User: The chemistry at this site pulls two ways. The target, a thioredoxin-like protein from Aspergillaceae, offers a greasy patch made mostly by its helices, but arginines and other polar groups border it. A small helical binder has to cover the grease without mishandling the charge. Here are the two chains.

Target sequence: MTVHNTQTYHLYSYFRSTCTNRVVIAMHLKGIPVEHTYIDLGKAEHERPEFEVLNPSKSVPVLVIKDSNGNETVLTQSIGILEYLEESLPTLTPLLPPSGDAVQRARVREMVNVITNDIQPINDGRVAKRVRAIRGEA

Starting binder sequence: QSLLDKVVKAAEKVIDENGPYGDSKTKKKDKKALKELKKELKKDDDDDDDEEESPFGPLVALAVMDVVFIQ

A model of the two together, with the target as the first chain:
């Protein structure tokens, strides 16, 4: 059993960031308490020196994980953060098929990569059509 | 309640809770896009009893939520 209260989570977020919202939604789904610092990209707050020290890429989301000893881990890149949450808190709501289903887990990741790498977000159902094509459905 | 339904409900909360930075038209557009995406992921043309969990899981649903939050 993973003990959820041994770590605290702090997310640097911007509400117009689709990548950040993946992490926010996942943390809500899993019931993980998280503190937010909102970074307004429209006001160039991601360019501040203190944020650059935290994340040299100057992007959001940034997840800061603090353990009971005060050690900090800083993770960036939304899909990697989702994978981290899935692996570190395995008793919470899953994002992937069970760990014994290697092929099915690979196919889920394959589809995620196609979506994130090859498809720009569009608001007309084209993403859903691409998902059906990958699944082999007309 | 299916995991897809839970993901969609969490996304609705994000849309609503980000309200300080979004207007009512943007929220309506995002919620409409979310409902359309949910329909596509459920494969509404299947038999009555196909309300069980999607074989693609919530990680795929989270990746496609970009459509909802297009800026």
């Amino acid at each position: 059993m993973t003990v959820h209260n041994t770590q605290t989570y702090h997310l640097y977020s911007y509400f117009r960031s689709t990548c950040t919202n993946r992490v926010v939604i996942a943390m809500h789904l899993k019931g993980i308490p998280v503190e937010h610092t909102y970074i307004d990209l429209g006001k160039a707050e991601h360019e501040r020196p203190e944020f650059e020290v935290l994340n040299p890429s100057k992007s959001v989301p940034v997840l800061v994980i603090k353990d009971s000893n005060g050690n900090e881990t800083v993770l960036t890149q939304s899909i990697g953060i989702l994978e981290y949450l899935e692996e570190s808190l395995p008793t919470l709501t899953p994002l992937l098929p069970p760990s014994g289903d290697a092929v099915q887990r690979a196919r889920v990741r394959e589809m995620v990569n196609v979506i994130t790498n090859d498809i720009q977000p569009i608001n007309d159902g084209r993403v859903a059509k691409r998902v059906r094509a990958i699944r082999g459905e007309a | 309640q299916s995991l897809l339904d839970k993901v969609v409900k969490a996304a609705e909360k994000v849309i609503d809770e980000n309200g300080p930075y979004g207007d009512s038209k943007t929220k309506k557009k995002d919620k409409k896009a979310l409902k359309e995406l949910k329909k596509e992921l459920k494969k509404d043309d299947d038999d009555d009893d196909d309300e069980e969990e999607s074989p693609f899981g919530p990680l795929v649903a989270l990746a496609v939520m970009d459509v909802v939050f297009i800026q």

What holds them together at the outset?

Reply: Mostly helices 1 and 3 of the binder. On helix 1, Ala11 and Val14 rest against the target's Ile25. On helix 3, binder Leu59 and Leu62 cover target leucines including Leu82 and Leu95, while binder Asp66 forms a salt bridge with target Arg22. On helix 2, binder Glu40 pairs with target Arg132. Keep in mind that the structures and the binding effects we discuss are all computed; nothing here has been measured.

User: Take a double mutant: histidine in place of Tyr21, at the end of helix 1, and serine in place of Asp66, on helix 3. I'm tempted to drop it from the panel. Would that mean missing a better binder?

Reply: Yes, keep it; it is predicted to bind far better, and it becomes the incumbent. His21 still meets target Phe15, as the tyrosine did. Ser66 gives up the salt bridge with Arg22 but stays against Arg22 and Thr18. Nearby, binder Asn18 gains a side-chain hydrogen bond to the backbone of Phe15. Losing a salt bridge doesn't explain a gain, so the contacts leave the cause open, and the two substitutions can't be separated.

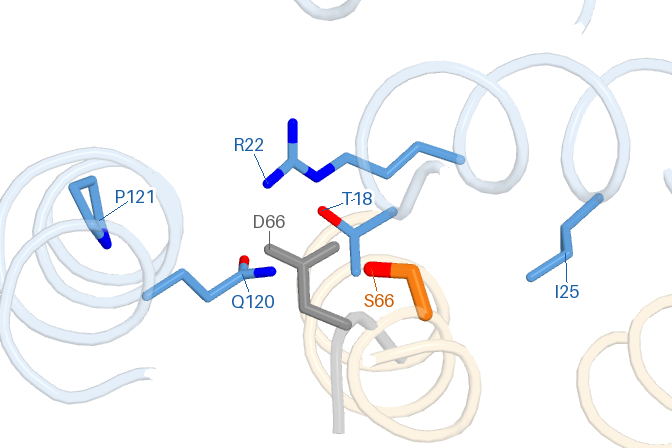
Serine (orange) in place of Asp66 (gray), with target residues Thr18, Arg22 and Ile25 among those in blue. Throughout, dashed lines are the polar contacts of just the one model drawn; the text goes by what most predictions agree on, which may be fewer bonds.

User: Next, lysine in place of Phe56, in the loop before helix 3, together with glycine in place of Ala63, on helix 3. Is that mutant a stronger binder than the incumbent?

Reply: No, much weaker by prediction, so the incumbent stays. Phe56 had been resting on target Met111, and Ala63 on target Ile115. The model finds no reliable placement for the mutant. A plausible reason is that both substitutions strip nonpolar surface from a greasy area, though their shares can't be told apart.

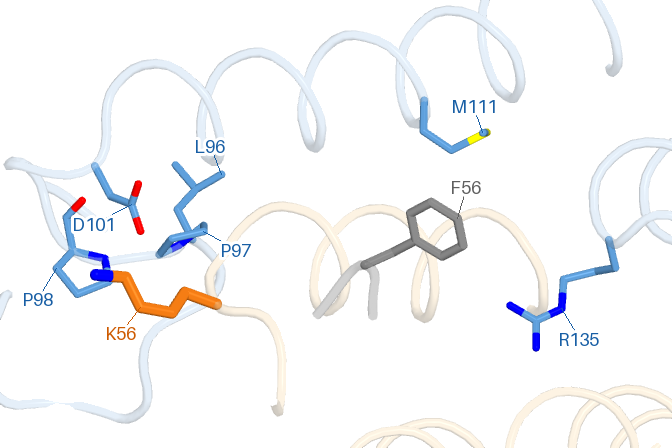
Lysine in place of Phe56, laid onto the earlier design's pose, near target Met111 and Arg135.

User: Hypothetically, would asparagine in place of Lys6, on helix 1, plus alanine in place of Glu40, on helix 2, make this binder worse at binding the target or better?

Reply: Worse, according to the prediction, and the incumbent is kept. Position 6 only grazes target Leu29 with either residue. Ala40 settles against target Ala128 and Val131, and its backbone hydrogen-bonds to Arg135, whereas Glu40 had no lasting contact in the incumbent. Those are gains on paper, so the decline may instead reflect the lost negative charge in an arginine-rich area, or the hydrogen bond that Asn18 loses to Phe15's backbone.

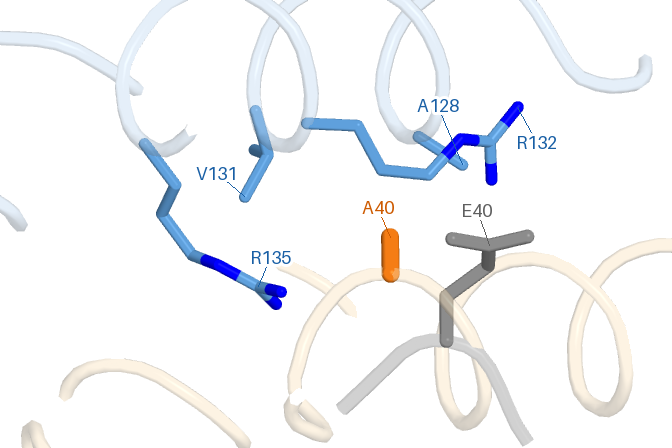
Alanine in place of Glu40, near target Ala128, Val131, Arg132 and Arg135.

User: Then isoleucine in place of Glu40, with leucine in place of Phe69 near the end of helix 3. I'm inclined to leave this mutant out. Would I lose a better binder?

Reply: No, drop it; predicted binding falls a long way, and the incumbent stands. Phe69 had been lying against target Arg16 and Asn21, with its backbone hydrogen-bonded to Arg16. No trustworthy pose emerges for the mutant, so there are no new contacts to read. Leucine lacks the aromatic ring that phenylalanine offers an arginine, and that may matter, but the change at position 40 could be just as responsible.

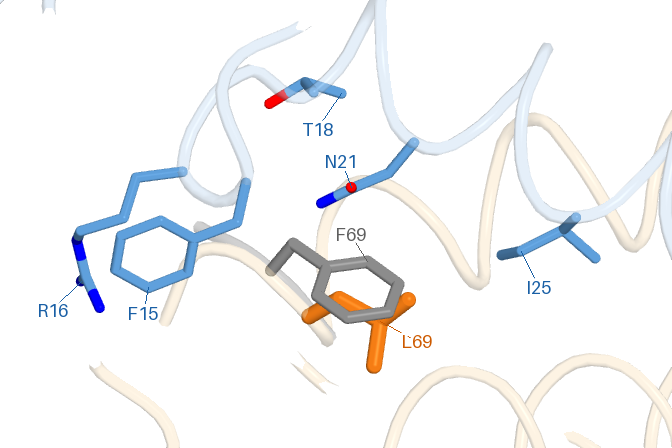
Leucine in place of Phe69, near target Phe15, Arg16, Asn21 and Ile25.

User: A single substitution now: arginine in place of Val68, on helix 3. Is it a stronger binder than the incumbent?

Reply: No, far weaker as modelled, and the incumbent is unchanged. Val68's contribution was a backbone hydrogen bond to target Arg16. With arginine there, the model can't settle on a pose. My inference is that a long, positively charged side chain is a poor replacement for a small nonpolar one close to a target arginine.

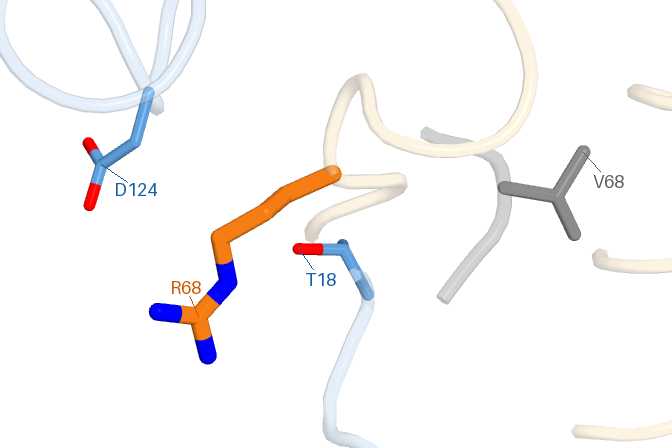
Arginine in place of Val68, laid onto the earlier design's pose, with target residues Thr18 and Asp124.

User: What about leucine in place of Val14, in the middle of helix 1? Hypothetically, better or worse?

Reply: Much worse, the prediction says, so Val14 stays. In the incumbent it nestles against target Asn21, Val24 and Ile25. Leucine is just as greasy but larger, and no dependable pose comes back. The extra bulk may not fit, though without a pose that is only a guess.

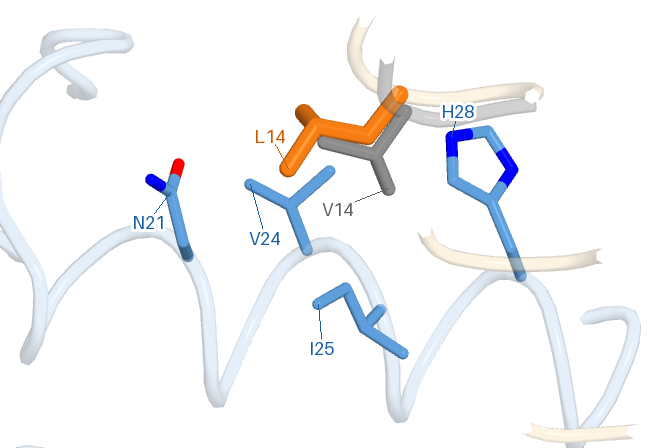
Leucine in place of Val14, near target Asn21, Val24, Ile25 and His28.

User: Consider phenylalanine in place of Glu17, on helix 1, with aspartate in place of Ile70, at the end of helix 3. Could I skip this mutant without missing an improvement?

Reply: You could; its predicted binding is worse, and the incumbent holds. Glu17 had a hydrogen bond to target His28, while Phe17 turns to target His36 and Tyr38. Ile70 had rested on Thr18 and made a backbone hydrogen bond to Arg16; Asp70's backbone bonds to Thr18 instead. The new aromatic contacts evidently don't pay for what is lost, perhaps because a polar partner for His28 is gone. The pair doesn't show which substitution costs more.

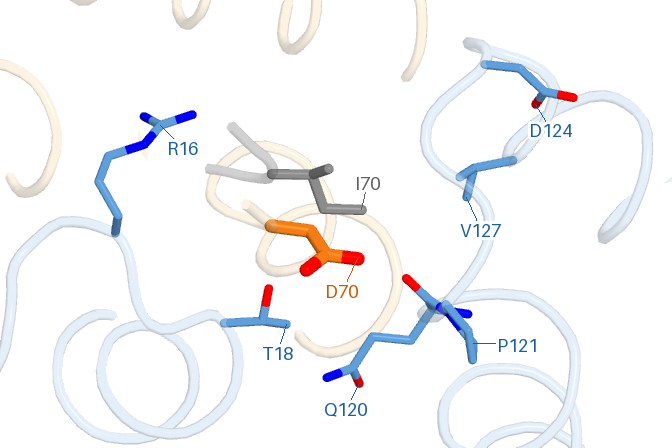
Aspartate in place of Ile70, near target Arg16, Thr18, Pro121 and Asp124.

User: Is the mutant with glutamine in place of Val67, on helix 3, a stronger binder than the incumbent?

Reply: Yes, stronger by prediction, and it takes over as the incumbent. Val67 hardly met the target, grazing Thr18. Gln67 reaches further, lightly touching Thr18, Arg22, Ile115 and Ile119, and its neighbor Val64 now rests on Ile115. A longer, polar but uncharged side chain seems to suit this mixed surface.

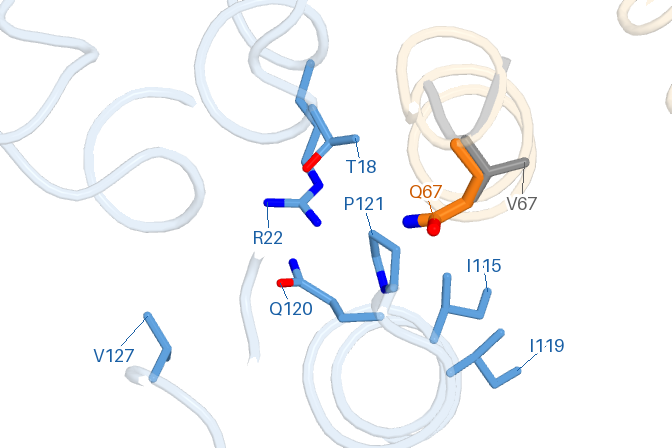
Glutamine in place of Val67, near target Thr18, Arg22, Ile115 and Ile119.

User: With Gln67 in place, does leucine in place of Val14 deserve another look? Would it now make the binder better or worse?

Reply: Still much worse in the prediction, and the incumbent remains. This time there is a pose to read, and Leu14 meets the same Asn21, Val24 and Ile25 as valine. What disappears is nearby: Asn18's hydrogen bond to the backbone of Phe15, and Ser66's contact with Thr18. The larger side chain may be disturbing its surroundings.

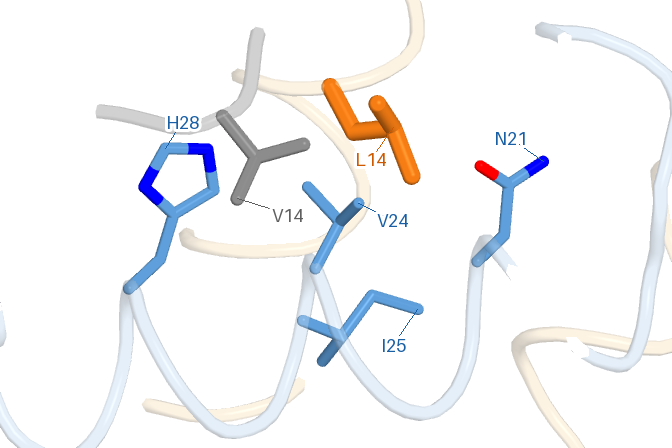
Leucine in place of Val14, in the design carrying Gln67, near target Asn21, Val24 and Ile25.

User: Next is glycine in place of Ala10, on helix 1, with proline in place of Ser66, on helix 3. Should I keep this one for fear of missing a better binder?

Reply: No need; predicted binding drops sharply, and the incumbent is retained. Ala10 had been tucked against target Ile25, His28 and Leu29, and Ser66 against Thr18 and Arg22. The mutant gets no reliable pose. Proline and glycine both tend to destabilize helices, which is a likely reason, but the blame can't be divided.

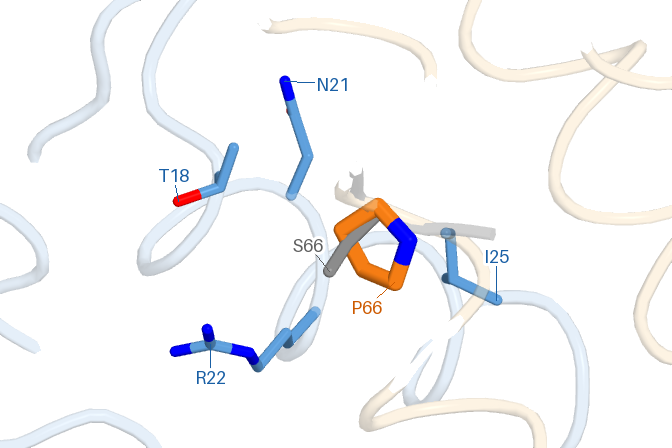
Proline in place of Ser66, laid onto the earlier design's pose, near target Thr18, Asn21 and Arg22.

User: Now leucine in place of Ala63 and serine in place of Ile70, both on helix 3. Does this mutant bind more strongly than the incumbent?

Reply: Yes, it is predicted to be stronger, and it becomes the incumbent. Ala63 had touched Val112 and Ile115; Leu63 keeps both and adds Ile79 and Arg22. Ser70 gives up Ile70's contacts with Thr18 and Pro121 and only brushes Arg16 and Thr18. The likeliest source of the gain is the added greasy surface at 63, but no mutant tests the two changes apart.

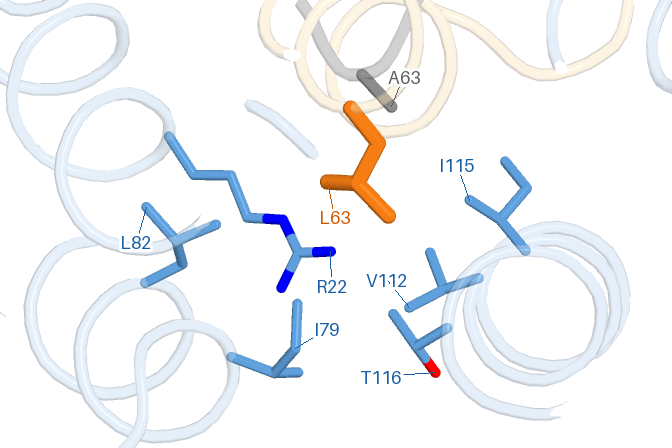
Leucine in place of Ala63, near target Arg22, Ile79, Val112 and Ile115.

User: Suppose isoleucine replaces Val60 and valine replaces Leu62, again on helix 3. Better or worse?

Reply: Neither; predicted binding is about the same, so the incumbent stays. Ile60 keeps Met111, swaps Val131 for Val108, Val112 and Ile115, and so covers more grease. Val62 keeps Arg22 and Ile25 but loses Ala26. One small gain and one small loss may cancel, though the pair alone can't show that.

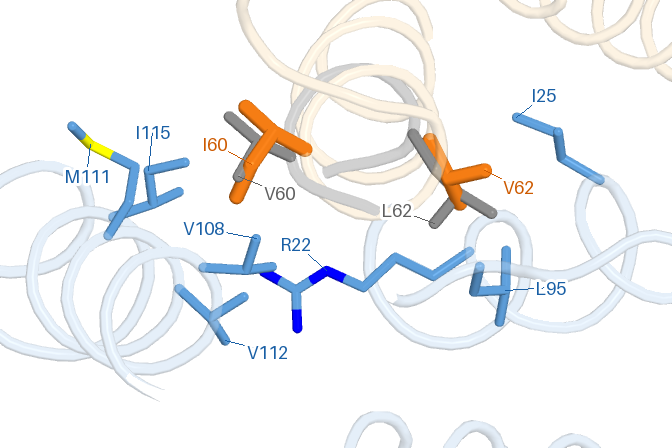
Isoleucine in place of Val60 and valine in place of Leu62, near target Ile25, Val108, Met111 and Val112.

User: Back on helix 1, phenylalanine in place of Val14 with glycine in place of Asn18. I'm tempted to drop this mutant too. Would that be a mistake?

Reply: No, drop it; the computed binding is far worse, and the incumbent carries on. Phe14 holds on to Val24 but loses Asn21 and Ile25. Gly18 has no side chain to replace Asn18's hydrogen bonds to Asn21 and to the backbone of Phe15. Lost polar contacts and excess bulk are both reasonable suspects, and they arrive together.

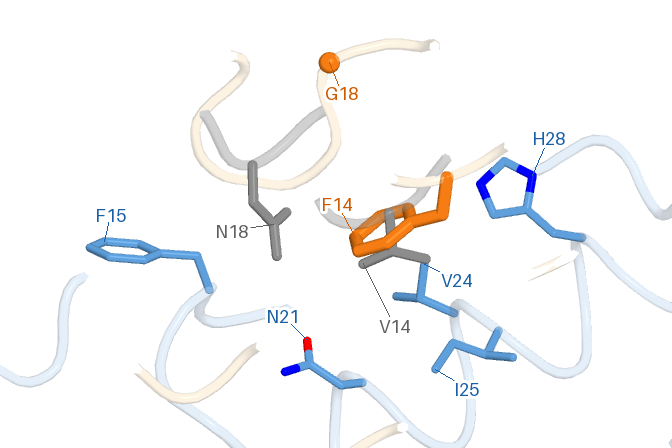
Phenylalanine in place of Val14 and glycine in place of Asn18, near target Phe15, Asn21, Val24 and Ile25.

User: And methionine in place of Val14, by itself? Is that stronger than the incumbent?

Reply: No, weaker by prediction, and valine is kept. Met14 touches the same Asn21, Val24 and Ile25. Around it, though, Asn18 loses its hydrogen bond to Phe15's backbone, while binder Asp30 loses its salt bridge with Arg16 and Val68 its backbone hydrogen bond to the same arginine. As with leucine, greater size is the plausible culprit.

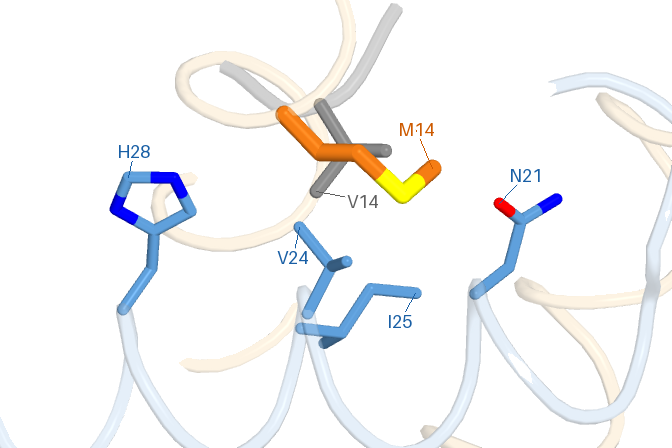
Methionine in place of Val14, near target Asn21, Val24, Ile25 and His28.

User: Hypothetically, would tryptophan in place of Ala10 plus leucine in place of Lys13, both on helix 1, help or hurt?

Reply: Hurt, and badly, in the prediction; the incumbent stays. Ala10 sits against Ile25, His28 and Leu29, and Lys13 against His28. The mutant yields no pose worth trusting. Tryptophan is vastly bigger than alanine and may simply not fit where alanine did, though the loss of Lys13 could contribute.

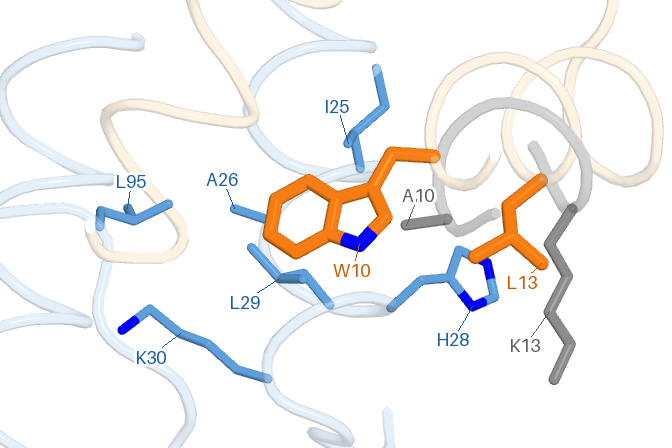
Tryptophan in place of Ala10 and leucine in place of Lys13, laid onto the earlier design's pose, near target Ile25, His28 and Leu29.

User: Let me separate the earlier helix 3 pair. If I leave out valine in place of Leu62 alone, do I miss a better binder?

Reply: No, it is expected to bind about the same, and the incumbent is unchanged. Val62 again keeps Arg22 and Ile25 and loses Ala26. Both side chains are nonpolar, which probably explains the tolerance.

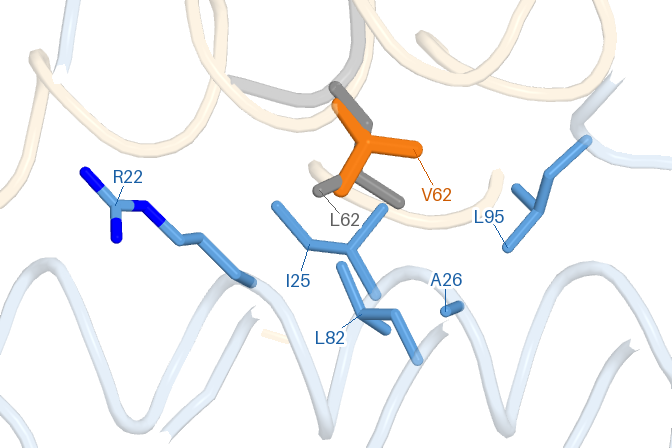
Valine in place of Leu62, near target Arg22, Ile25, Ala26 and Leu95.

User: And isoleucine in place of Val60 alone: stronger than the incumbent?

Reply: No, equivalent by prediction, so the incumbent is not replaced. Ile60 gains Val108, Val112 and Ile115, keeps Met111 and loses Val131. The wider contact brings no predicted benefit, and the contacts don't say why. Since each substitution is neutral alone, the neutral pair needs no hidden cancellation.

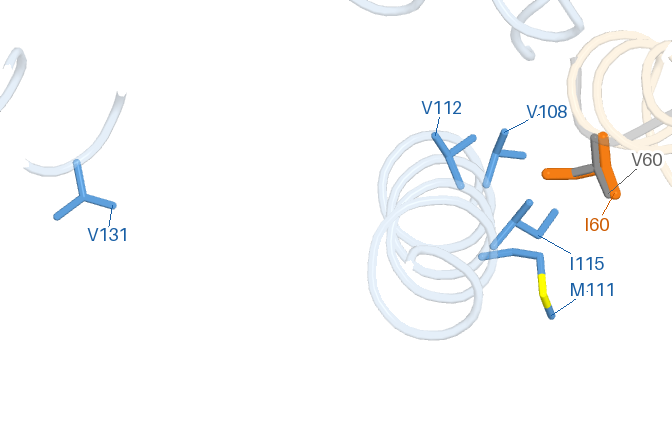
Isoleucine in place of Val60, near target Val108, Met111, Val112, Ile115 and Val131.

User: So which design comes out on top?

Reply: The one with His21, Leu63, Ser66, Gln67 and Ser70, predicted to bind far better than the starting binder.

Final binder sequence: QSLLDKVVKAAEKVIDENGPHGDSKTKKKDKKALKELKKELKKDDDDDDDEEESPFGPLVALLVMSQVFSQ

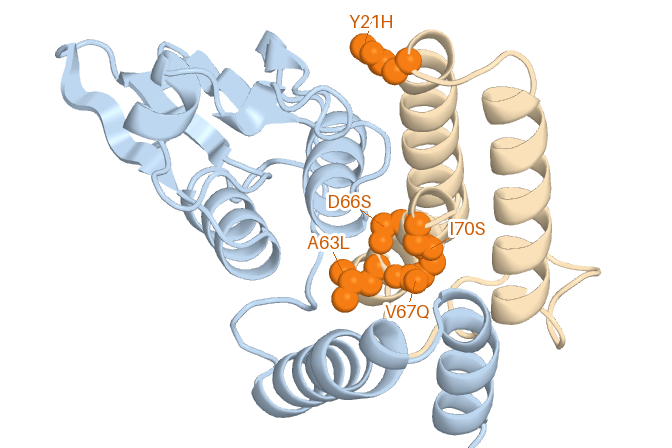
The whole final complex, target in pale blue and binder in pale orange, with the side chains that differ from the start as orange spheres.

User: What does this target want from a binder, then?

Reply: On helix 1, the predictions favor small nonpolar residues facing Val24, Ile25 and Leu29. Valine at 14 is the firmest case: leucine and methionine each lose alone, and phenylalanine loses alongside a second change. Alanine at 10 looks right too, though glycine and tryptophan were each tried only in pairs. Asparagine at 18 is worth keeping for its hydrogen bonds to Asn21 and Phe15's backbone.

On helix 3, the predictions favor nonpolar side chains toward the target's greasy patch. Leucine at 63 appears to fill space well, while 60 and 62 tolerate a swap between similar aliphatics. Further along, uncharged polar residues do well: glutamine at 67 on its own evidence, serine at 66 and 70 only as parts of winning pairs. Keep valine at 68, where arginine fails alone, and probably the aromatics at 56 and 69.

Around the arginines, glutamate at 40 and aspartate at 30 are sensible to retain, though a negative charge isn't welcome everywhere: the best design does without Asp66. Above all, avoid oversized side chains on helix 1, added positive charge near Arg16, and proline or glycine within the contacting helices. And don't assume that more contacts mean better predicted binding; isoleucine at 60 shows otherwise.